Mutating an antibody Fv against a TFIIS-type domain-containing protein

The target is a TFIIS-type domain-containing protein from Lentisphaerota, or possibly one domain of it: MPDKTEAISAEKKRSYLRHGGKCPYCGSESITGESVDIEGTGASQEVSCKECGRSWRDVYRLVNVEEVV

The starting Fv, numbered sequentially along each chain, is: VH: QVQLVQSGGEVKKPGASVKVSCKASGYIFTNFGISWVRQAPGQGLEWMGWINPKSGSTKYAQKVQGRVSMTIDTHTSTANMELRSLRSDDTAVYYCAKEPGGPGVVSEDYYLFVWGQGTTVTVSS VL: DVVMTQSPLSLPVTLGQPASISCRSSQSLLHDFGKNKLSWFQQRPGQSPRRLIYKASTRASGVPDRFSGSGSGTDFTLKISRVEAEDVGVYYCMQDFLHPDTFGGGTKVEIK

Modelled complex:
Amino acid sequence: MPDKTEAISAEKKRSYLRHGGKCPYCGSESITGESVDIEGTGASQEVSCKECGRSWRDVYRLVNVEEVV
Amino acid sequence: QVQLVQSGGEVKKPGASVKVSCKASGYIFTNFGISWVRQAPGQGLEWMGWINPKSGSTKYAQKVQGRVSMTIDTHTSTANMELRSLRSDDTAVYYCAKEPGGPGVVSEDYYLFVWGQGTTVTVSS
Amino acid sequence: DVVMTQSPLSLPVTLGQPASISCRSSQSLLHDFGKNKLSWFQQRPGQSPRRLIYKASTRASGVPDRFSGSGSGTDFTLKISRVEAEDVGVYYCMQDFLHPDTFGGGTKVEIK
Repeated sequence: MPDKTEAISAEKKRSYLRHGGKCPYCGSESITGESVDIEGTGASQEVSCKECGRSWRDVYRLVNVEEVV
Repeated sequence: QVQLVQSGGEVKKPGASVKVSCKASGYIFTNFGISWVRQAPGQGLEWMGWINPKSGSTKYAQKVQGRVSMTIDTHTSTANMELRSLRSDDTAVYYCAKEPGGPGVVSEDYYLFVWGQGTTVTVSS
Repeated sequence: DVVMTQSPLSLPVTLGQPASISCRSSQSLLHDFGKNKLSWFQQRPGQSPRRLIYKASTRASGVPDRFSGSGSGTDFTLKISRVEAEDVGVYYCMQDFLHPDTFGGGTKVEIK
């Protein structure tokens, strides 16, 4: 669970998923990708904002496989 | 090879403007922020501002707010910094630097803060 | 703005001897994910800075292992286990936790 107790509203989550690139807390575009963790069929990336100092995780899932050509 | 190559040095008079260019190569230009840092003769490093090459969003240091403009040309992978109303205390070496990567960027090599070679701007009457 | 205080300002060292440089921040640089947003840069005479250490203790690629970083939160140290002639220059700490990115005042390392 996140260190900050402040939740990201459903609306801000939806906006983040549609557009990306903006802090879901403060709207700043000064955000940095940190470590990536891959586990099973999922992955997550730690993301931090240099305007407000808050952090969150971007969550990814394995959705397909394709041949190497 | 990540590389930032800056425009040549300039001599300007007080009140003039200067534009420093920074051409990037060896990486996906829009994935990484660009910071501008200057260093007056014999002095330390001073952050001037930052630009997001994907959106063009900027943040400027308060000391230069109102006199500086930072822009991006994604076609040429070039960041530009313009400083207006020059004063003698703007004499410095100006550096561009590639920041660590944004969301969706993977690999530790993206954590390097890579500097350009510097551009000397001399402001004198 | 996060204030970075670096000491000493000048550090004359004998070749082959250790060197230690201190950096203190006005607020914690410890990120929510347990990483310190603190870097050390080396600027050799006449050159642009280059990163030696990031995340307080991780050496950048190509940096000799005689350089090490330590510390967490607000207090950080760069150590050179045995100073070589090529290590002459000015060393800066920098925080990249919050904009504006801010630098320590620098430590000039010289061979005496």

All structures and outcomes here are computed predictions, not measurements, and real binding may differ.

What does light-chain F33T/K35Y do in CDR-L1? It underperforms in silico, so the starting design remains the template for further mutations. Light-chain F33 lies across target E46, S55, W56 and R57, while the smaller threonine keeps only E46, and the new tyrosine just grazes target E34 and S35. Lost packing is a likely cause, though this trial cannot separate the two mutations.

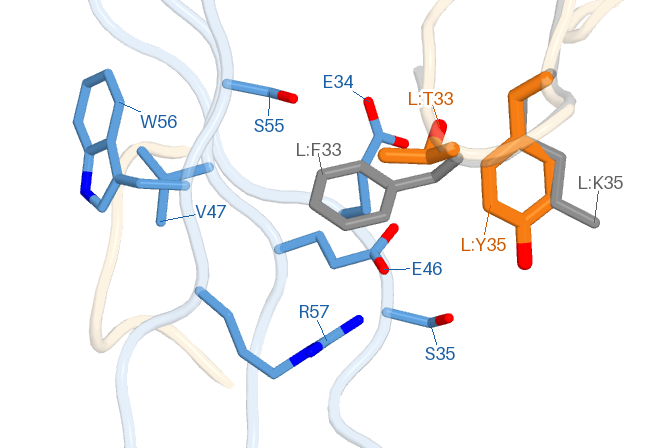
Light-chain F33T/K35Y near target E34, E46 and W56, with old side chains gray, new ones orange and target residues blue. In every panel, a dashed line is a polar contact in that particular model; some don't hold up in repeat predictions, and the text doesn't count them.

How does heavy-chain Y111Q fare together with light-chain D32N? The pair ties with the template and is not kept. In CDR-H3, the tyrosine hydrogen-bonds to the backbone of target E34 and S35, whereas glutamine finds no lasting partner. In CDR-L1, asparagine trades a salt bridge with target K4 for a hydrogen bond to its backbone. Neither original side chain appears essential.

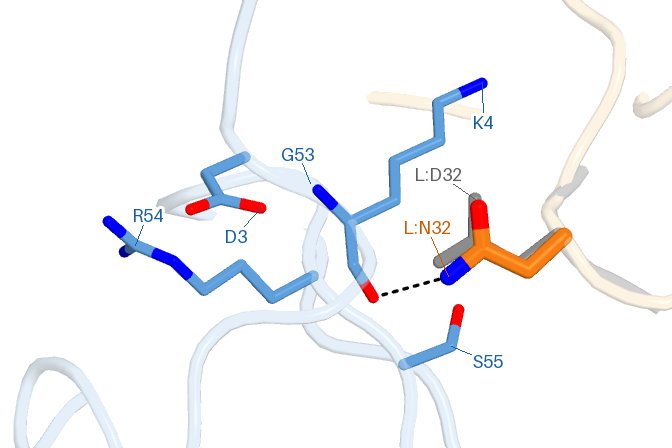
Light-chain D32N beside target K4, R54 and S55.

What about heavy-chain S55N/S57Y in CDR-H2? The prediction is about the same, and both serines stay. Asparagine preserves the hydrogen bond to target E29, and tyrosine extends the packing from E29 to S30. CDR-H3 gains some contacts and loses others, so the changes may offset one another.

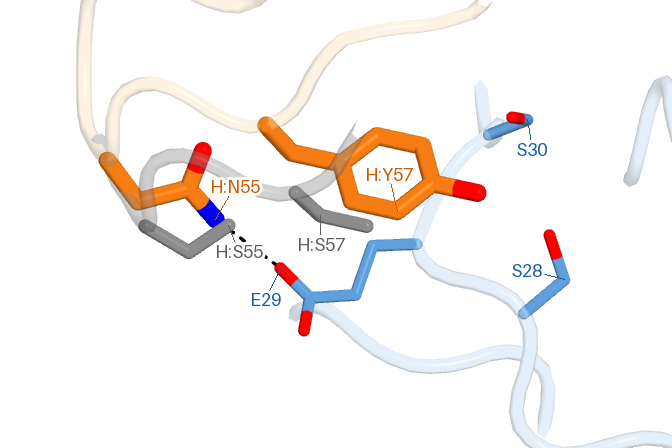
Heavy-chain S55N/S57Y with target S28, E29 and S30.

Does heavy-chain N52R with light-chain L98Y make a difference? It comes out level, leaving the template unchanged. The CDR-H2 arginine gives up asparagine's hydrogen bond to the backbone of target E29 and forms no salt bridge in return. In CDR-L3, tyrosine rests against target E51 and G53, where leucine rests against K50, apparently an even exchange.

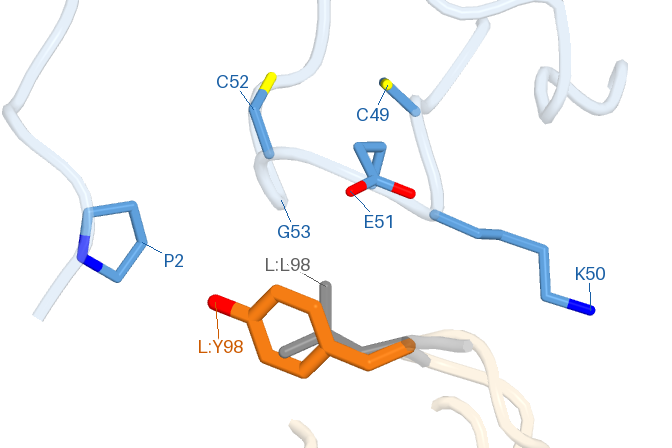
Light-chain L98Y near target K50, E51 and G53.

What happens with heavy-chain N31Y and light-chain D32E? They match the template and are set aside. Heavy-chain position 31, in CDR-H1, has no persistent contact with either side chain. The longer acid at light-chain position 32 forms its salt bridge with target R54 instead of K4 and bonds to the backbone of S55, so it changes basic partners without evident benefit.

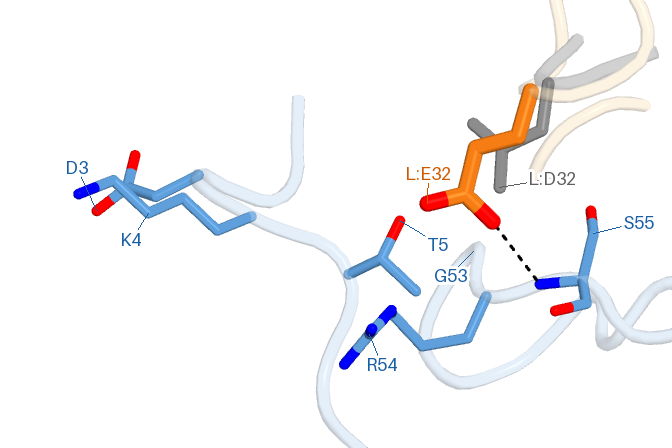
Light-chain D32E among target K4, R54 and S55.

What does heavy-chain Y110E do in CDR-H3? It outperforms in silico and becomes the new template. Neither tyrosine nor glutamate holds a steady contact with the target here. Elsewhere in the loop, heavy-chain P100 gains packing against target T32, while heavy-chain V106 loses target V36. The mutation may alter how the loop sits, but the contacts do not explain the gain.

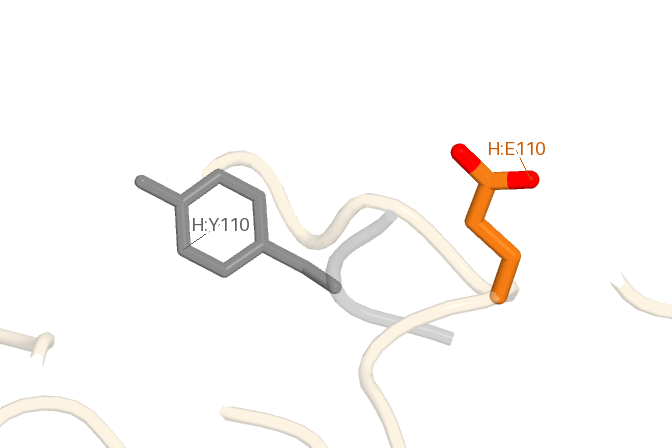
Heavy-chain Y110E, with the old binder laid onto the new pose and no target residue close enough to draw.

How does the same loop respond to heavy-chain G101L? The mutant underperforms in silico, so glycine stays. Its backbone hydrogen-bonds to that of target G33, and leucine loses this bond while only brushing target E29, I31 and T32. A new backbone bond between heavy-chain G102 and target I31 does not compensate. Having no side chain, glycine probably allows a close approach or a backbone shape that leucine cannot manage.

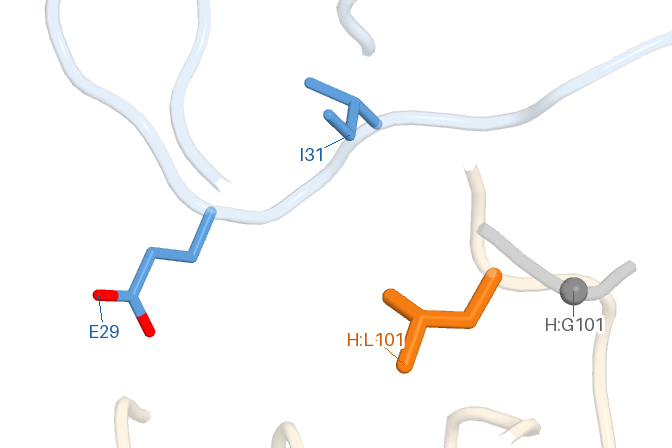
Heavy-chain G101L next to target E29 and I31.

What comes of pairing heavy-chain N31L with light-chain F33L? The result is on a par with the template, which is retained. Heavy-chain position 31 again stays out of the interface. The light-chain leucine covers the same target residues as phenylalanine, E46, S55, W56 and R57, which suggests that hydrophobic bulk matters more here than an aromatic ring.

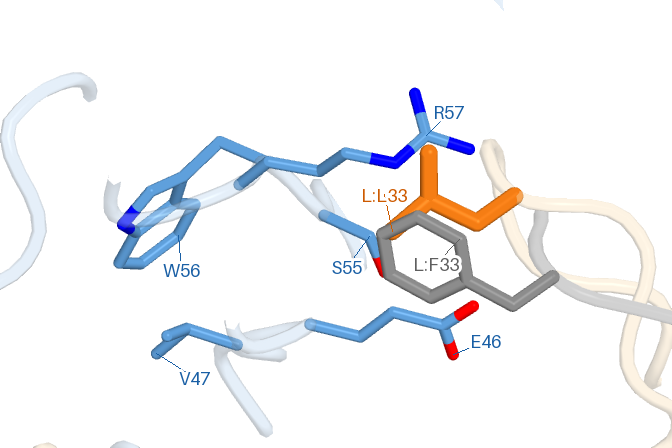
Light-chain F33L against target E46, S55, W56 and R57.

How about heavy-chain G104A with light-chain H99E? This combination underperforms in silico and is dropped. Alanine keeps the CDR-H3 backbone bond to target Q45. In CDR-L3, glutamate keeps the backbone bond and packing with target K50, but exchanges histidine's other hydrogen bond to K50 for one to S30. It also puts a negative charge near target E51. Repulsion is a plausible cause, although a cost from the alanine cannot be excluded.

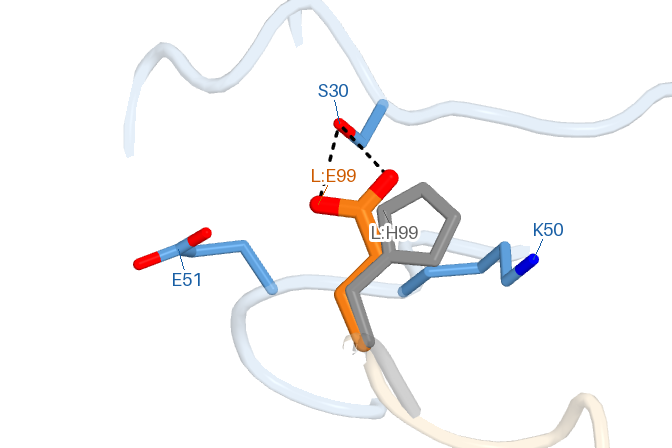
Light-chain H99E with target S30, K50 and E51.

What is the effect of heavy-chain E99I? There is little change in silico, and the template stands. Isoleucine removes a salt bridge between CDR-H3 and target K50 and makes no stable contact of its own. That bridge seems dispensable, perhaps because the light chain also holds this lysine.

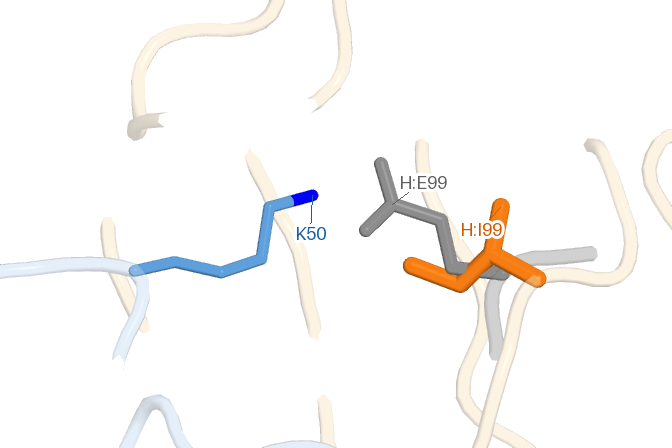
Heavy-chain E99I and target K50.

Does heavy-chain S55R shift the prediction? It performs much like the template and is not adopted. Serine's hydrogen bond to target E29 becomes a salt bridge, with added packing against G21 and E29. The charges are complementary, but the cost of desolvating and ordering a long arginine may cancel the benefit.

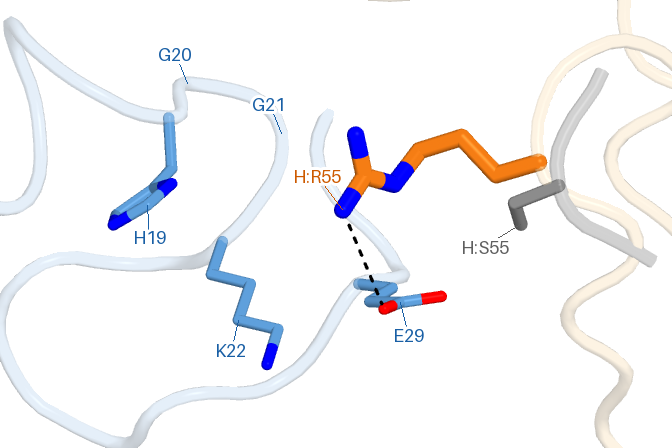
Heavy-chain S55R near target G21 and E29.

What does light-chain L98F do? It ties with the template, so leucine remains. Like the earlier tyrosine, phenylalanine leaves target K50 for E51 and G53, and neighbouring light-chain F97 also meets target G53. Rings appear to fit this part of CDR-L3 without offering an advantage.

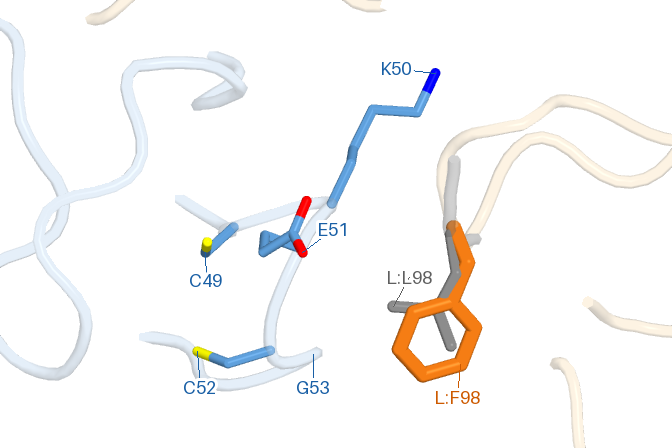
Light-chain L98F beside target K50, E51 and G53.

How does heavy-chain E99W/V105L fare? It underperforms in silico, and neither mutation is kept. Tryptophan replaces the salt bridge to target K50 with a glancing contact, while leucine packs against target V36 and Y60 but loses valine's backbone bond to Q45. The loop's other contacts shift too: heavy-chain G102 takes over the bond to target G33 from heavy-chain G101, and heavy-chain P103 loses target I31. Since heavy-chain E99I sheds the salt bridge without penalty, this rearrangement is the likelier cause, and either mutation could drive it.

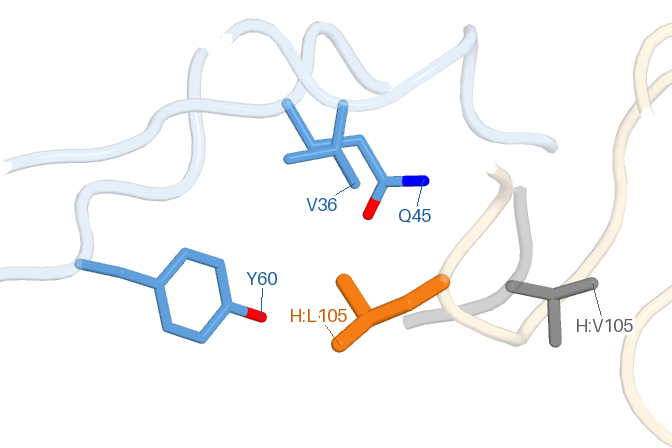
Heavy-chain V105L among target V36, Q45 and Y60.

What follows from light-chain K35S? The outcome is essentially unchanged, and lysine stays. In the current template, this lysine hydrogen-bonds to target S35 and forms a salt bridge with E46, and serine does neither. New hydrogen bonds elsewhere, including one from light-chain H31 to target S55, may compensate, or the lysine may simply contribute little.

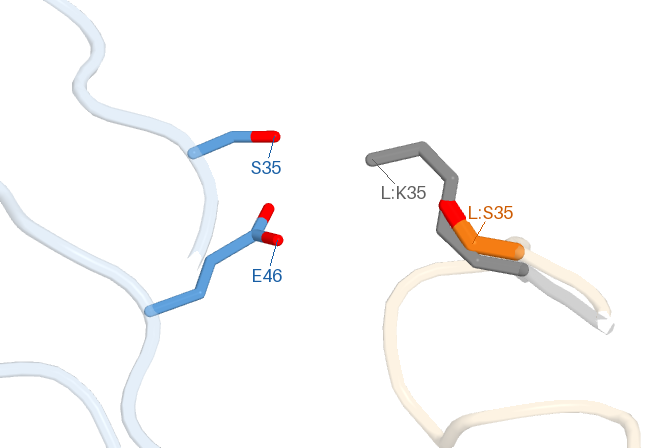
Light-chain K35S with target S35 and E46.

And what of light-chain F33D? It underperforms the template in silico and is discarded. Aspartate still touches target E46, but loses S55, W56 and R57 and brings a negative charge close to E34. This single mutation shows that the position matters to the prediction. Together with the threonine and leucine trials, it points to a need for a sizeable nonpolar side chain.

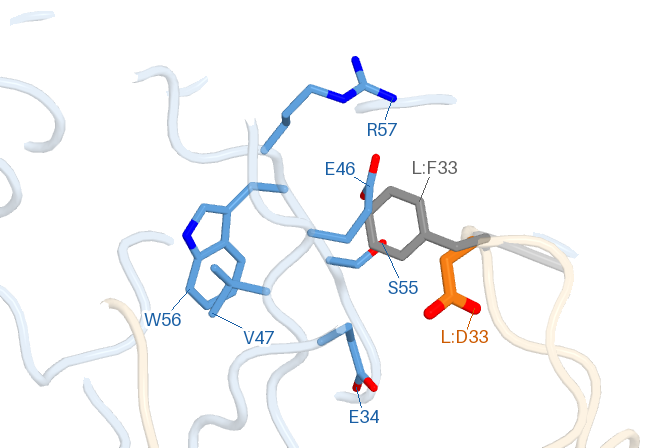
Light-chain F33D near target E34, E46, W56 and R57.

What happens when heavy-chain P103V is combined with light-chain H31N? The pair outperforms in silico and becomes the template. Valine keeps proline's packing against target I31 and V47 and adds T32. Nearby, the backbones of heavy-chain G101 and G102 gain bonds to target T32 and Q45 respectively, though some CDR-H3 contacts go, including the salt bridge to target K50. In CDR-L1, asparagine hydrogen-bonds to target S48, which histidine only leans against. Removing proline's ring may let CDR-H3 settle better, but neither mutation can be credited alone.

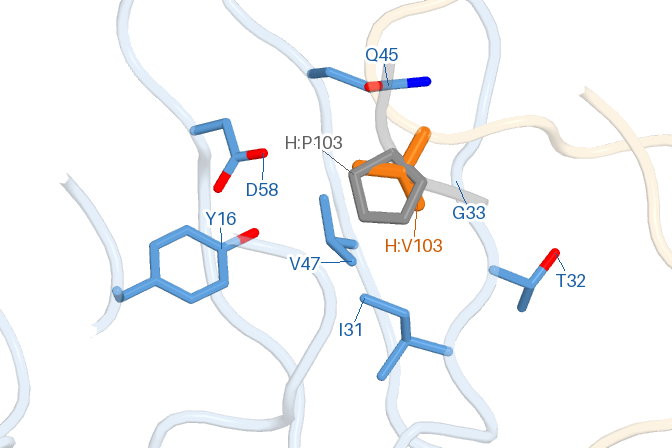
Heavy-chain P103V with target I31, T32, Q45 and V47.

The best design overall carries heavy-chain P103V/Y110E and light-chain H31N. It far outperforms the starting design in silico, and its interface is predicted with moderate confidence.

Its sequence is: VH: QVQLVQSGGEVKKPGASVKVSCKASGYIFTNFGISWVRQAPGQGLEWMGWINPKSGSTKYAQKVQGRVSMTIDTHTSTANMELRSLRSDDTAVYYCAKEPGGVGVVSEDEYLFVWGQGTTVTVSS VL: DVVMTQSPLSLPVTLGQPASISCRSSQSLLNDFGKNKLSWFQQRPGQSPRRLIYKASTRASGVPDRFSGSGSGTDFTLKISRVEAEDVGVYYCMQDFLHPDTFGGGTKVEIK

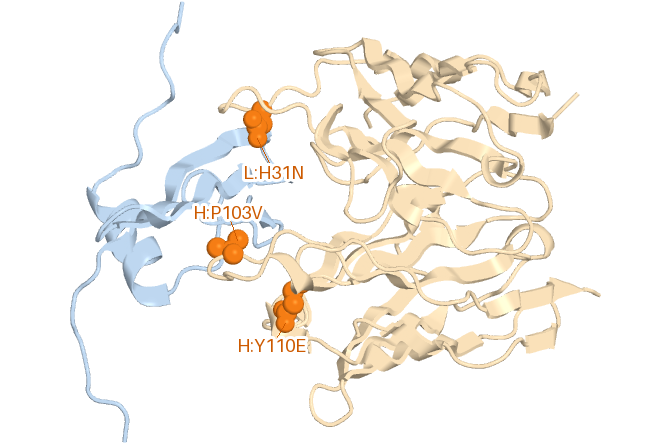
The whole final complex, with the target pale blue, the binder pale orange and the side chains of heavy-chain P103V/Y110E and light-chain H31N as orange spheres.

Against this target, the predictions favor a CDR-H3 that brings its backbone close to the target's strands. Heavy-chain G101, G102 and G104 supply hydrogen bonds to target T32, G33 and Q45, while compact hydrophobic side chains at heavy-chain positions 103 and 106 cover target I31, V47 and V36. Glutamate is preferred to tyrosine at heavy-chain position 110, despite having no direct partner.

On the light chain, they favor phenylalanine or leucine at position 33, against the target patch around W56. The best design also has light-chain N31 bonding to target S48, light-chain H99 and D101 holding target K50, and light-chain K37 and K55 pairing with target E34, although the aspartate and these two lysines are untested.

The changes to avoid are a small polar or acidic residue at light-chain position 33 and a bulky one at heavy-chain position 101. With less certainty, the same goes for an acid near target E51 and for enlarging heavy-chain positions 99 and 105 together. Adding or removing a single salt bridge makes little difference in these trials, so predicted binding seems to depend more on backbone fit and nonpolar packing.